Reshaping a minibinder against an alkylhydroperoxidase family enzyme

Our target is an alkylhydroperoxidase family enzyme from Actinomycetota. The site we are looking at is built mostly from helices, with a few loops alongside, and it mixes charged side chains with greasy ones.

Here is the target: MTSALRRLDYEQLDASLQEALGPKVRRLGYLGEFFAVAGHQPAAMLAFHEFTEALKRALPPELAEVVALTAAAELGSDYERCQHERLAVSLGFGLAWIAAAEGREGSDPSFLSDEARCTRDLVLAILADRGHEAGVQVDVAIEQLGEEQTVAVLLLIGRSVAHGFVSNSTGLTAPVPSVFDGAAVVTAS

And here is the starting binder, 66 residues long: SIEEAMEEFAERLREDKVEFLSGELISLGFRAFLINNKGYKESEFADYDFDNPEIWDKIFDKIAER

Predicted starting complex, target first:
């Protein structure tokens, strides 16, 4: 059951959000449900959107995607997981890579680079204990990624938690199925 | 042609509801699409400027009018 929180139409959004999201809505032909819900807080949502875009620019796409996919899988956010799977495919990542980034049963972590594996380990450590006891993983990330990218990863994990909590608590529906649902998965069995 | 491939890629992004692809990432994804799906070599499009958001906006407007 979708929550009672009203989903705003694009035309109902504050003008600042309309301006920021207009190109995306024109490209897609719809307003994403997250923006339809979070648009009730236009100033905060605009800042959240810009925060997210800055972090994506600070990281190689592989690292940004492994954070998003690992976090979405751990938080049970199908809304983010399914969409990030589609993004990863659009960026040229293969299904084996995506499965490894999500930690799917039977997946092969060797499809992830050393940097992506240490990043995934850091995401898992932080989520398992609310940021406590992750010092080893932070140290490895600093060694492999440097301080600038490690901080971007840490902030992106927090961003993924914030998004996942909103998505889960308001009952957002993924607009697309998982890339692992469909004929190719059926024929492989 | 490259222009036909751009329209095909844009249609896929719209049909697959790839909401999270930013303007800078569209170029990266399209280069991967040319290599992986259309059989181009990197040398055949290395000099193209796919980073211009106005070009992609025009393409998305075009397919939205169909």
């Amino acid at each position: 059951m979708t929550s009672a929180l009203r989903r705003l139409d694009y035309e109902q959004l504050d003008a600042s959000l309309q301006e920021a999201l207009g190109p995306k809505v024109r490209r897609l032909g719809y307003l994403g449900e997250f923006f339809a819900v979070a648009g009730h807080q236009p100033a905060a949502m605009l800042a959240f959107h810009e925060f997210t875009e800055a972090l994506k620019r600070a990281l190689p796409p592989e690292l940004a995607e492994v954070v998003a996919l690992t976090a979405a899988a751990e938080l049970g956010s199908d809304y983010e997981r399914c969409q990030h799977e589609r993004l990863a495919v659009s960026l040229g990542f293969g299904l084996a890579w995506i499965a490894a980034a999500e930690g799917r049963e039977g997946s092969d972590p060797s499809f992830l680079s050393d940097e992506a594996r240490c990043t995934r380990d850091l995401v898992l450590a932080i989520l398992a204990d609310r940021g406590h006891e992750a010092g080893v993983q932070v140290d490895v990330a600093i060694e492999q990624l440097g301080e600038e990218q490690t901080v971007a990863v840490l902030l992106l994990i927090g961003r993924s938690v914030a998004h996942g909590f909103v998505s889960n608590s308001t009952g957002l529906t993924a607009p697309v199925p998982s890339v692992f649902d469909g004929a190719a998965v059926v024929t492989a069995s | 042609s490259i222009e036909e491939a751009m329209e095909e890629f844009a249609e896929r992004l719209r049909e697959d509801k790839v909401e999270f692809l930013s303007g800078e990432l569209i170029s990266l994804g399209f280069r991967a699409f040319l290599i992986n799906n259309k059989g181009y070599k990197e040398s055949e499009f290395a000099d193209y400027d796919f980073d211009n958001p106005e070009i992609w906006d025009k393409i998305f407007d075009k397919i939205a009018e169909r």

The binder has three helices, and a loop between the first two lies across the site. Every structure here is computed, and every effect on binding is predicted by assessing a modelled interface, not measured. Each trial changes the best design so far, which I'll call the parent, and is compared with it.

Trial 1. If I had to sum up the prediction for R12F in a word, it'd be worse. R12, in the binder's first helix, has no lasting contact with the target, yet with phenylalanine there the model cannot place the binder reliably. The contacts don't explain this, though trading a charge for a greasy ring may unsettle the helix.

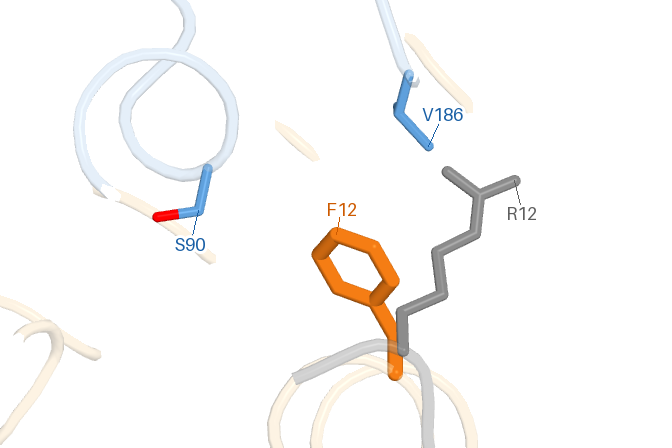
R12F near target S90 and V186, with the old side chain in gray, the new one in orange and target residues in blue. Dashes in these pictures mark polar contacts in a single prediction; only those that persist from model to model count as bonds in the text.

Trial 2. F60A is evaluated for its predicted effect on binding, and the call is strongly unfavorable. F60, in the third helix, rests against target R27, and with alanine no dependable complex emerges. A ring offers a broad face to an arginine side chain, and a methyl group probably cannot stand in for it.

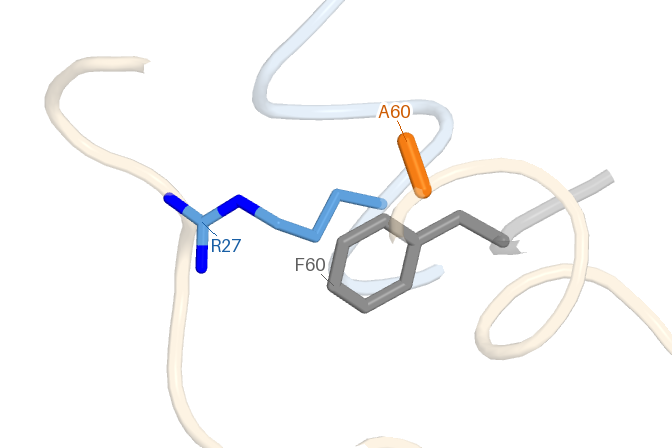
F60A laid onto the parent's pose, beside target R27.

Trial 3. If the binder takes on F20N, its engagement with the target is predicted to be severely impaired. In the parent, loop residue F20 lies against target Q83, H84 and L87, while its backbone hydrogen-bonds to target K56. Asparagine leaves the binder's position uncertain, presumably because a small polar amide cannot replace that nonpolar surface.

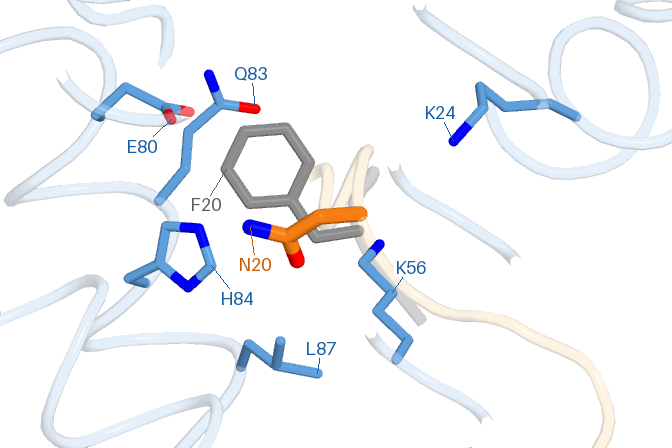
F20N among target K24, K56, E80, Q83, H84 and L87.

Trial 4. Given K17L, the model expects greatly diminished binding. K17, also in the loop, lies along target Y30, P175 and V176, and the leucine variant finds no convincing placement. Those neighbors might seem to invite leucine, but my reading is that they suit lysine's long, flexible chain, whose charged tip can still reach water.

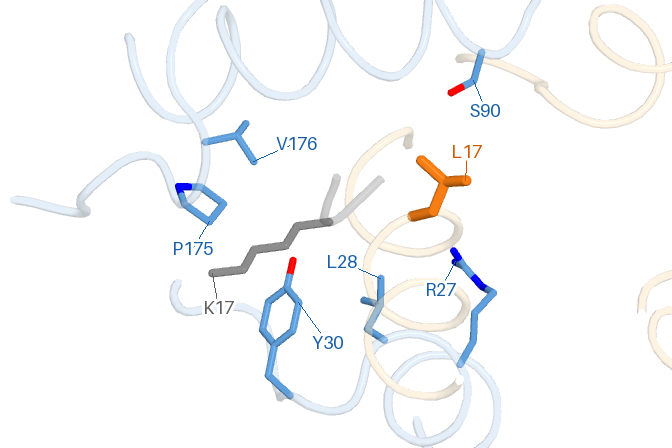
K17L laid onto the parent's pose, near target Y30, P175 and V176.

Trial 5. My short summary of the prediction for E19N is much worse. Loop residue E19 touches target L28 and makes a backbone hydrogen bond to target K24; with asparagine, the model loses confidence in the complex. Asparagine has the same backbone groups, so the loss may lie in glutamate's reach or its negative charge.

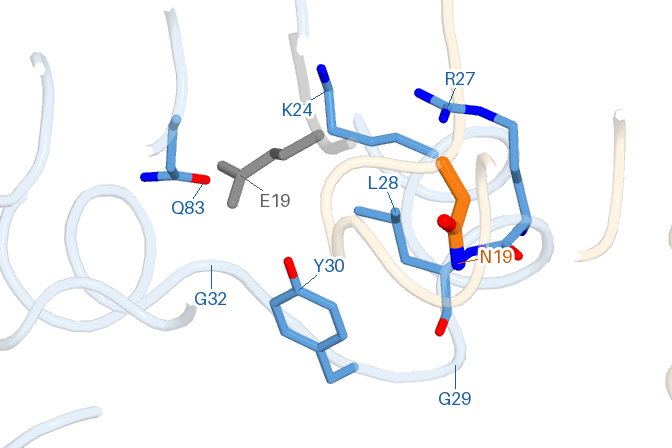
E19N laid onto the parent's pose, near target K24, R27 and L28.

Trial 6. We evaluate S22F for its effect on binding, and the computed call is heavily unfavorable. S22, in the binder's loop, only grazes target E53, and phenylalanine yields no trustworthy arrangement. A light contact need not mean spare room, and the ring may crowd the target helix or distort the loop.

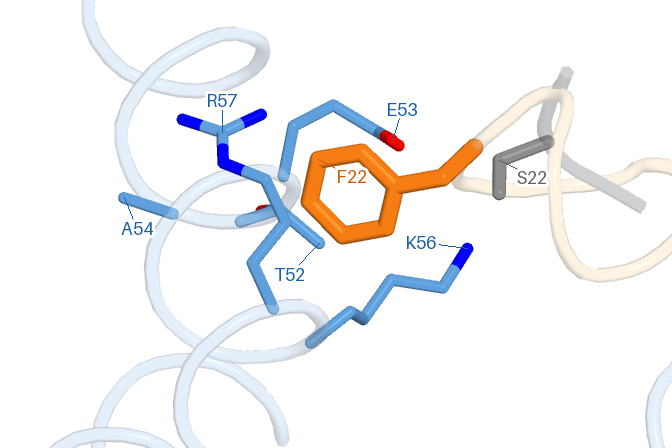
S22F laid onto the parent's pose, near target T52, E53, K56 and R57.

Trial 7. With A32T, the binder's predicted engagement is roughly preserved. A32, in the second helix, brushes target L91 and G92, whereas threonine sits more firmly on G92. Elsewhere, binder E19 gains a hydrogen bond to target Q83, and binder L21 loses its backbone bond to target R27. These may cancel, and the starting design remains the parent.

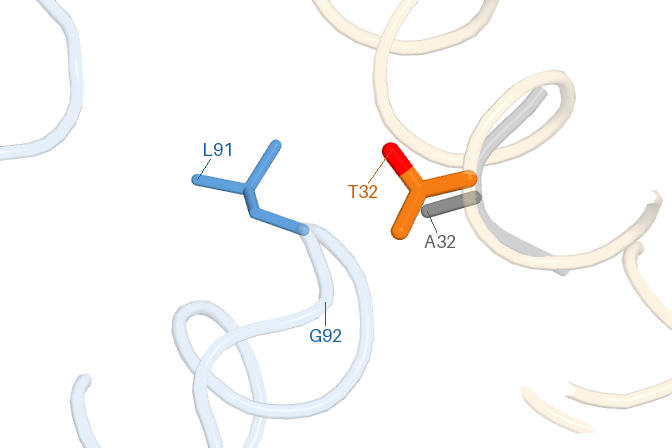
A32T beside target L91 and G92.

Trial 8. Given E19R, the model expects sharply diminished binding. Glutamate's contacts with target K24 and L28 give way to a complex the model cannot settle on. Arginine has length to spare but reverses the charge near target K24 and R27. Taken with asparagine, that suggests this position wants an acid.

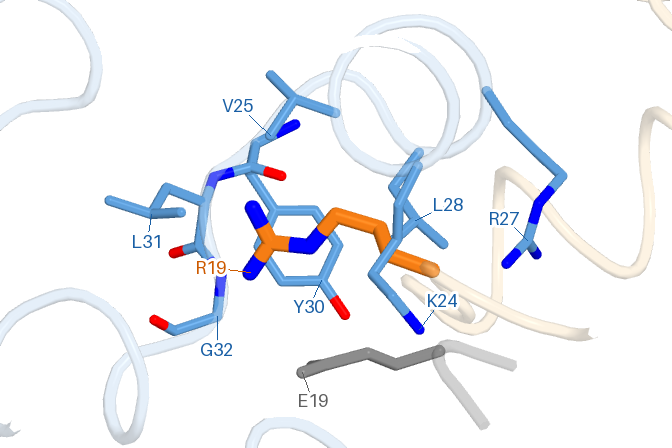
E19R laid onto the parent's pose, near target K24, R27 and L28.

Trial 9. In a word, the prediction for L25D is better. L25, in the second helix, leans on target L91. Aspartate keeps that contact, adds target L87 and forms a salt bridge with target K56, while binder D57 picks up a salt bridge with target R27. The binder's loop gives up some contacts, including F20 with target L87 and the backbone bond from L21 to target R27, but the new charge pairs seem to outweigh them. This design becomes the parent.

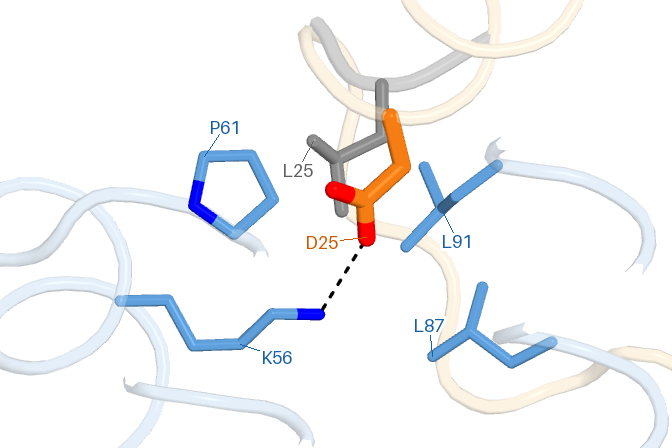
L25D among target K56, P61, L87 and L91.

Trial 10. F60Y is evaluated for its effect on binding, and the predicted call is unfavorable. Tyrosine rests on target R27 just as phenylalanine does. Further away, binder F20 leaves target Q83 for target F34, F35 and F48, and binder D16 and V18 lose target R86. The added hydroxyl may be poorly accommodated, but the local contacts don't show why, and we keep F60.

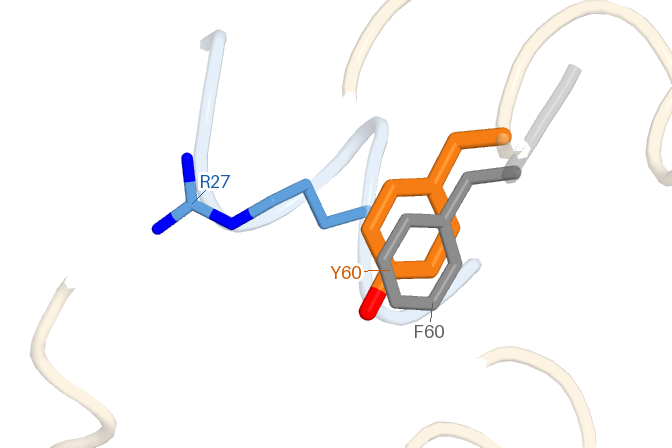
F60Y beside target R27.

Trial 11. If the binder takes on N37E, its modelled engagement is enhanced. N37, in the second helix, touches A188 in the target's tail, while glutamate holds no persistent contact. Binder F20 moves from target Q83 to the aromatic cluster of F34, F35 and F48, and binder D16 and V18 let go of target R86. Burying that ring is a tempting explanation, but F60Y produces the same shift and fares worse, so the cause remains open. We carry N37E forward with L25D.

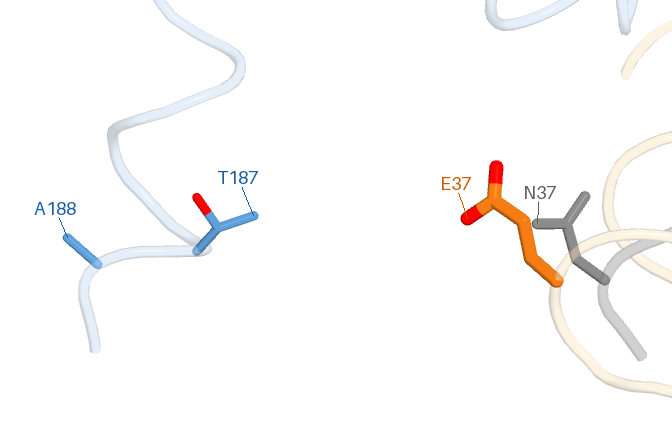
N37E near target T187 and A188.

Trial 12. Given E24D, the model expects improved binding. In this parent, E24 in the second helix has no stable partner on the target, and the shorter aspartate just reaches target R57. An acid near an arginine makes chemical sense, but so faint a contact hardly accounts for the gain. The parent is now E24D+L25D+N37E.

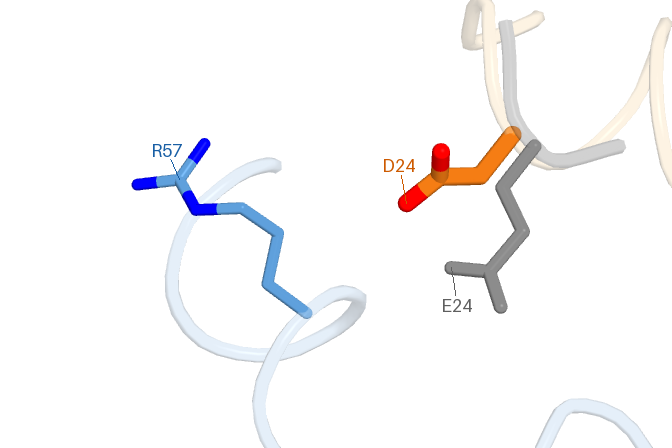
E24D beside target R57.

Trial 13. If I had to give the prediction for D51S one word, it'd be worse. Neither aspartate nor serine at this binder loop position stays in touch with the target, so the contacts offer no explanation. The aspartate may help organize the start of the third helix, or contribute useful negative charge.

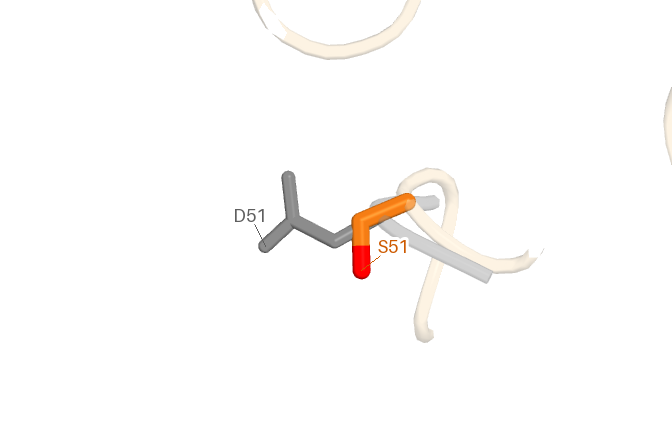
D51S, with no target residue close enough to be drawn.

Trial 14. We evaluate F20I, and the call on predicted binding is very unfavorable. F20 now occupies a pocket lined by target F34, F35, F48, H49, T52, R159 and H163. Isoleucine keeps the backbone bond to target K56 but lies against target Q83, H84 and L87 instead. The surrounding contacts rearrange, with binder D16 losing its hydrogen bond to target S90. A short, branched side chain apparently cannot fill the pocket as a flat ring does.

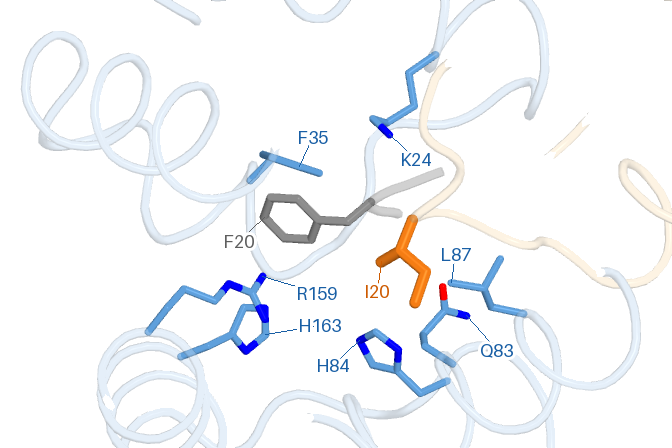
F20I with target F35, Q83, H84, L87, R159 and H163 around it.

Trial 15. With F20M, the binder's engagement is expected to be badly impaired. Methionine also keeps the backbone bond to target K56 and also misses the pocket, settling by target Y79, E80, Q83 and H84. Binder D16 regains a salt bridge with target R86, but binder V18 loses its backbone bond to target Y30. Across asparagine, isoleucine and methionine, I infer that the aromatic ring matters, and that being greasy is not enough.

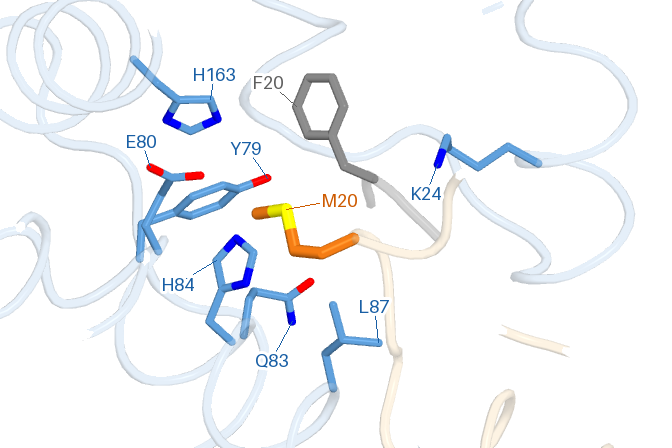
F20M near target Y79, E80, Q83, H84 and H163.

Trial 16. Given D25L, the model expects diminished binding. Restoring the original leucine trades the salt bridge with target K56 and the contact with target L87 for contacts with target P61 and L91. Binder F9 and D16 also lose their hold on target S90. Aspartate comes out ahead in both directions and in different backgrounds, which supports the idea that the charge pair is worth more than the greasy contact.

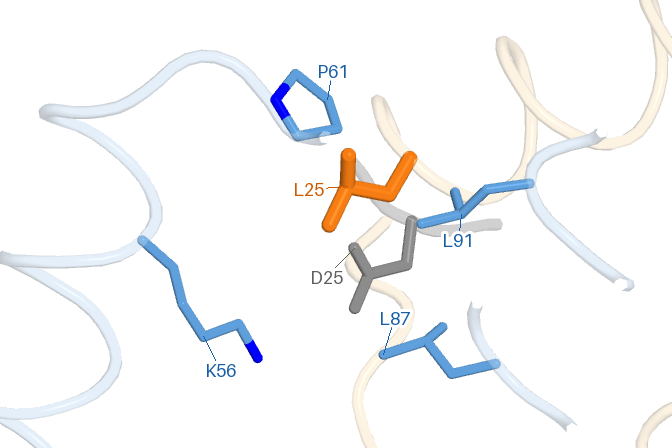
D25L among target K56, P61, L87 and L91.

Trial 17. Put briefly, the prediction for L28V is far worse. The binder's L28, in the second helix, reaches target P61, whereas the shorter valine meets target L91. Binder F20 loses target F34 and turns toward target E80 and Q83, and binder V18 loses its backbone bond to target Y30. Leucine's reach may help position the loop, and valine is also less comfortable in a helix.

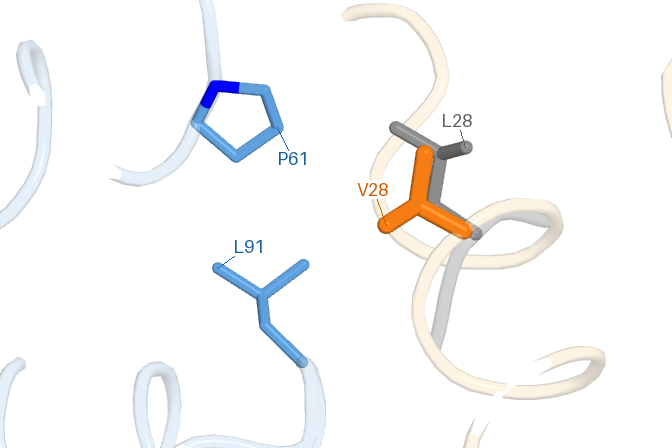
L28V near target P61 and L91.

Trial 18. R12F is evaluated again, on the current parent, and the predicted call is strongly unfavorable. R12 now skims target V89 and S90, and phenylalanine once more leaves the binder without a reliable placement. Such light contacts explain little, but the repeat suggests that this spot on the first helix is ill suited to a greasy ring.

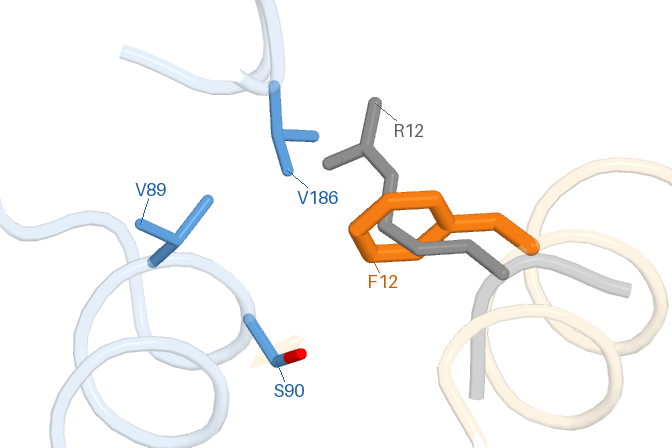
R12F near target V89, S90 and V186.

The best design overall is E24D+L25D+N37E. It has a confidently modelled interface, and its predicted binding is far better than that of the starting design.

Here is its sequence: SIEEAMEEFAERLREDKVEFLSGDDISLGFRAFLINEKGYKESEFADYDFDNPEIWDKIFDKIAER

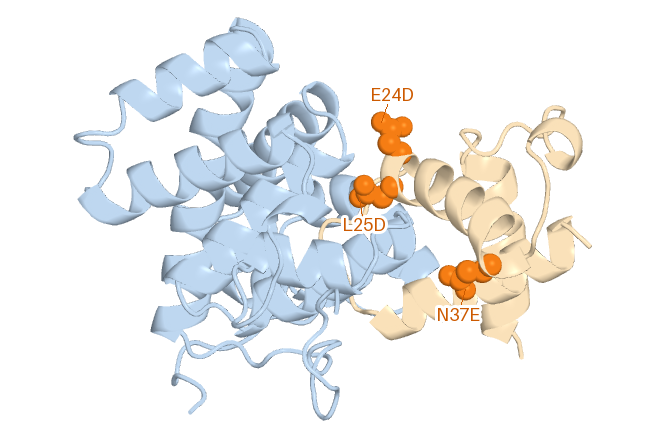
The whole final complex, with the target in pale blue, the binder in pale orange and the side chains that differ from the start as orange spheres.

So what does this target want? The predictions favor a binder anchored by its loop, with phenylalanine at 20 in the pocket around target F34, F35 and F48. They favor a long lysine at 17 along target Y30, P175 and V176, and glutamate at 19, which ends up hydrogen-bonded to target Y79. Backbone bonds from binder residues 17 to 20 reach target Y30, K24, Q83 and K56.

Around that loop, the predictions favor aspartate at binder position 25 to pair with target K56, leucine at 28 to reach target P61, and phenylalanine at 60 against target R27 and L28. Binder D57 also pairs with target R27, though no trial tests it. Aspartate at 24 and 51 and glutamate at 37 are preferred for less obvious reasons, while position 32 accepts alanine or threonine.

What the predictions discourage, on the binder, is giving up the ring at 20, shrinking 28 or 60, adding a hydroxyl at 60, putting leucine at 17, replacing the acid at 19, and placing phenylalanine at 12 or 22. Extra greasy surface does not help in itself here; the modelled site favors a well-fitted ring with acids nearby.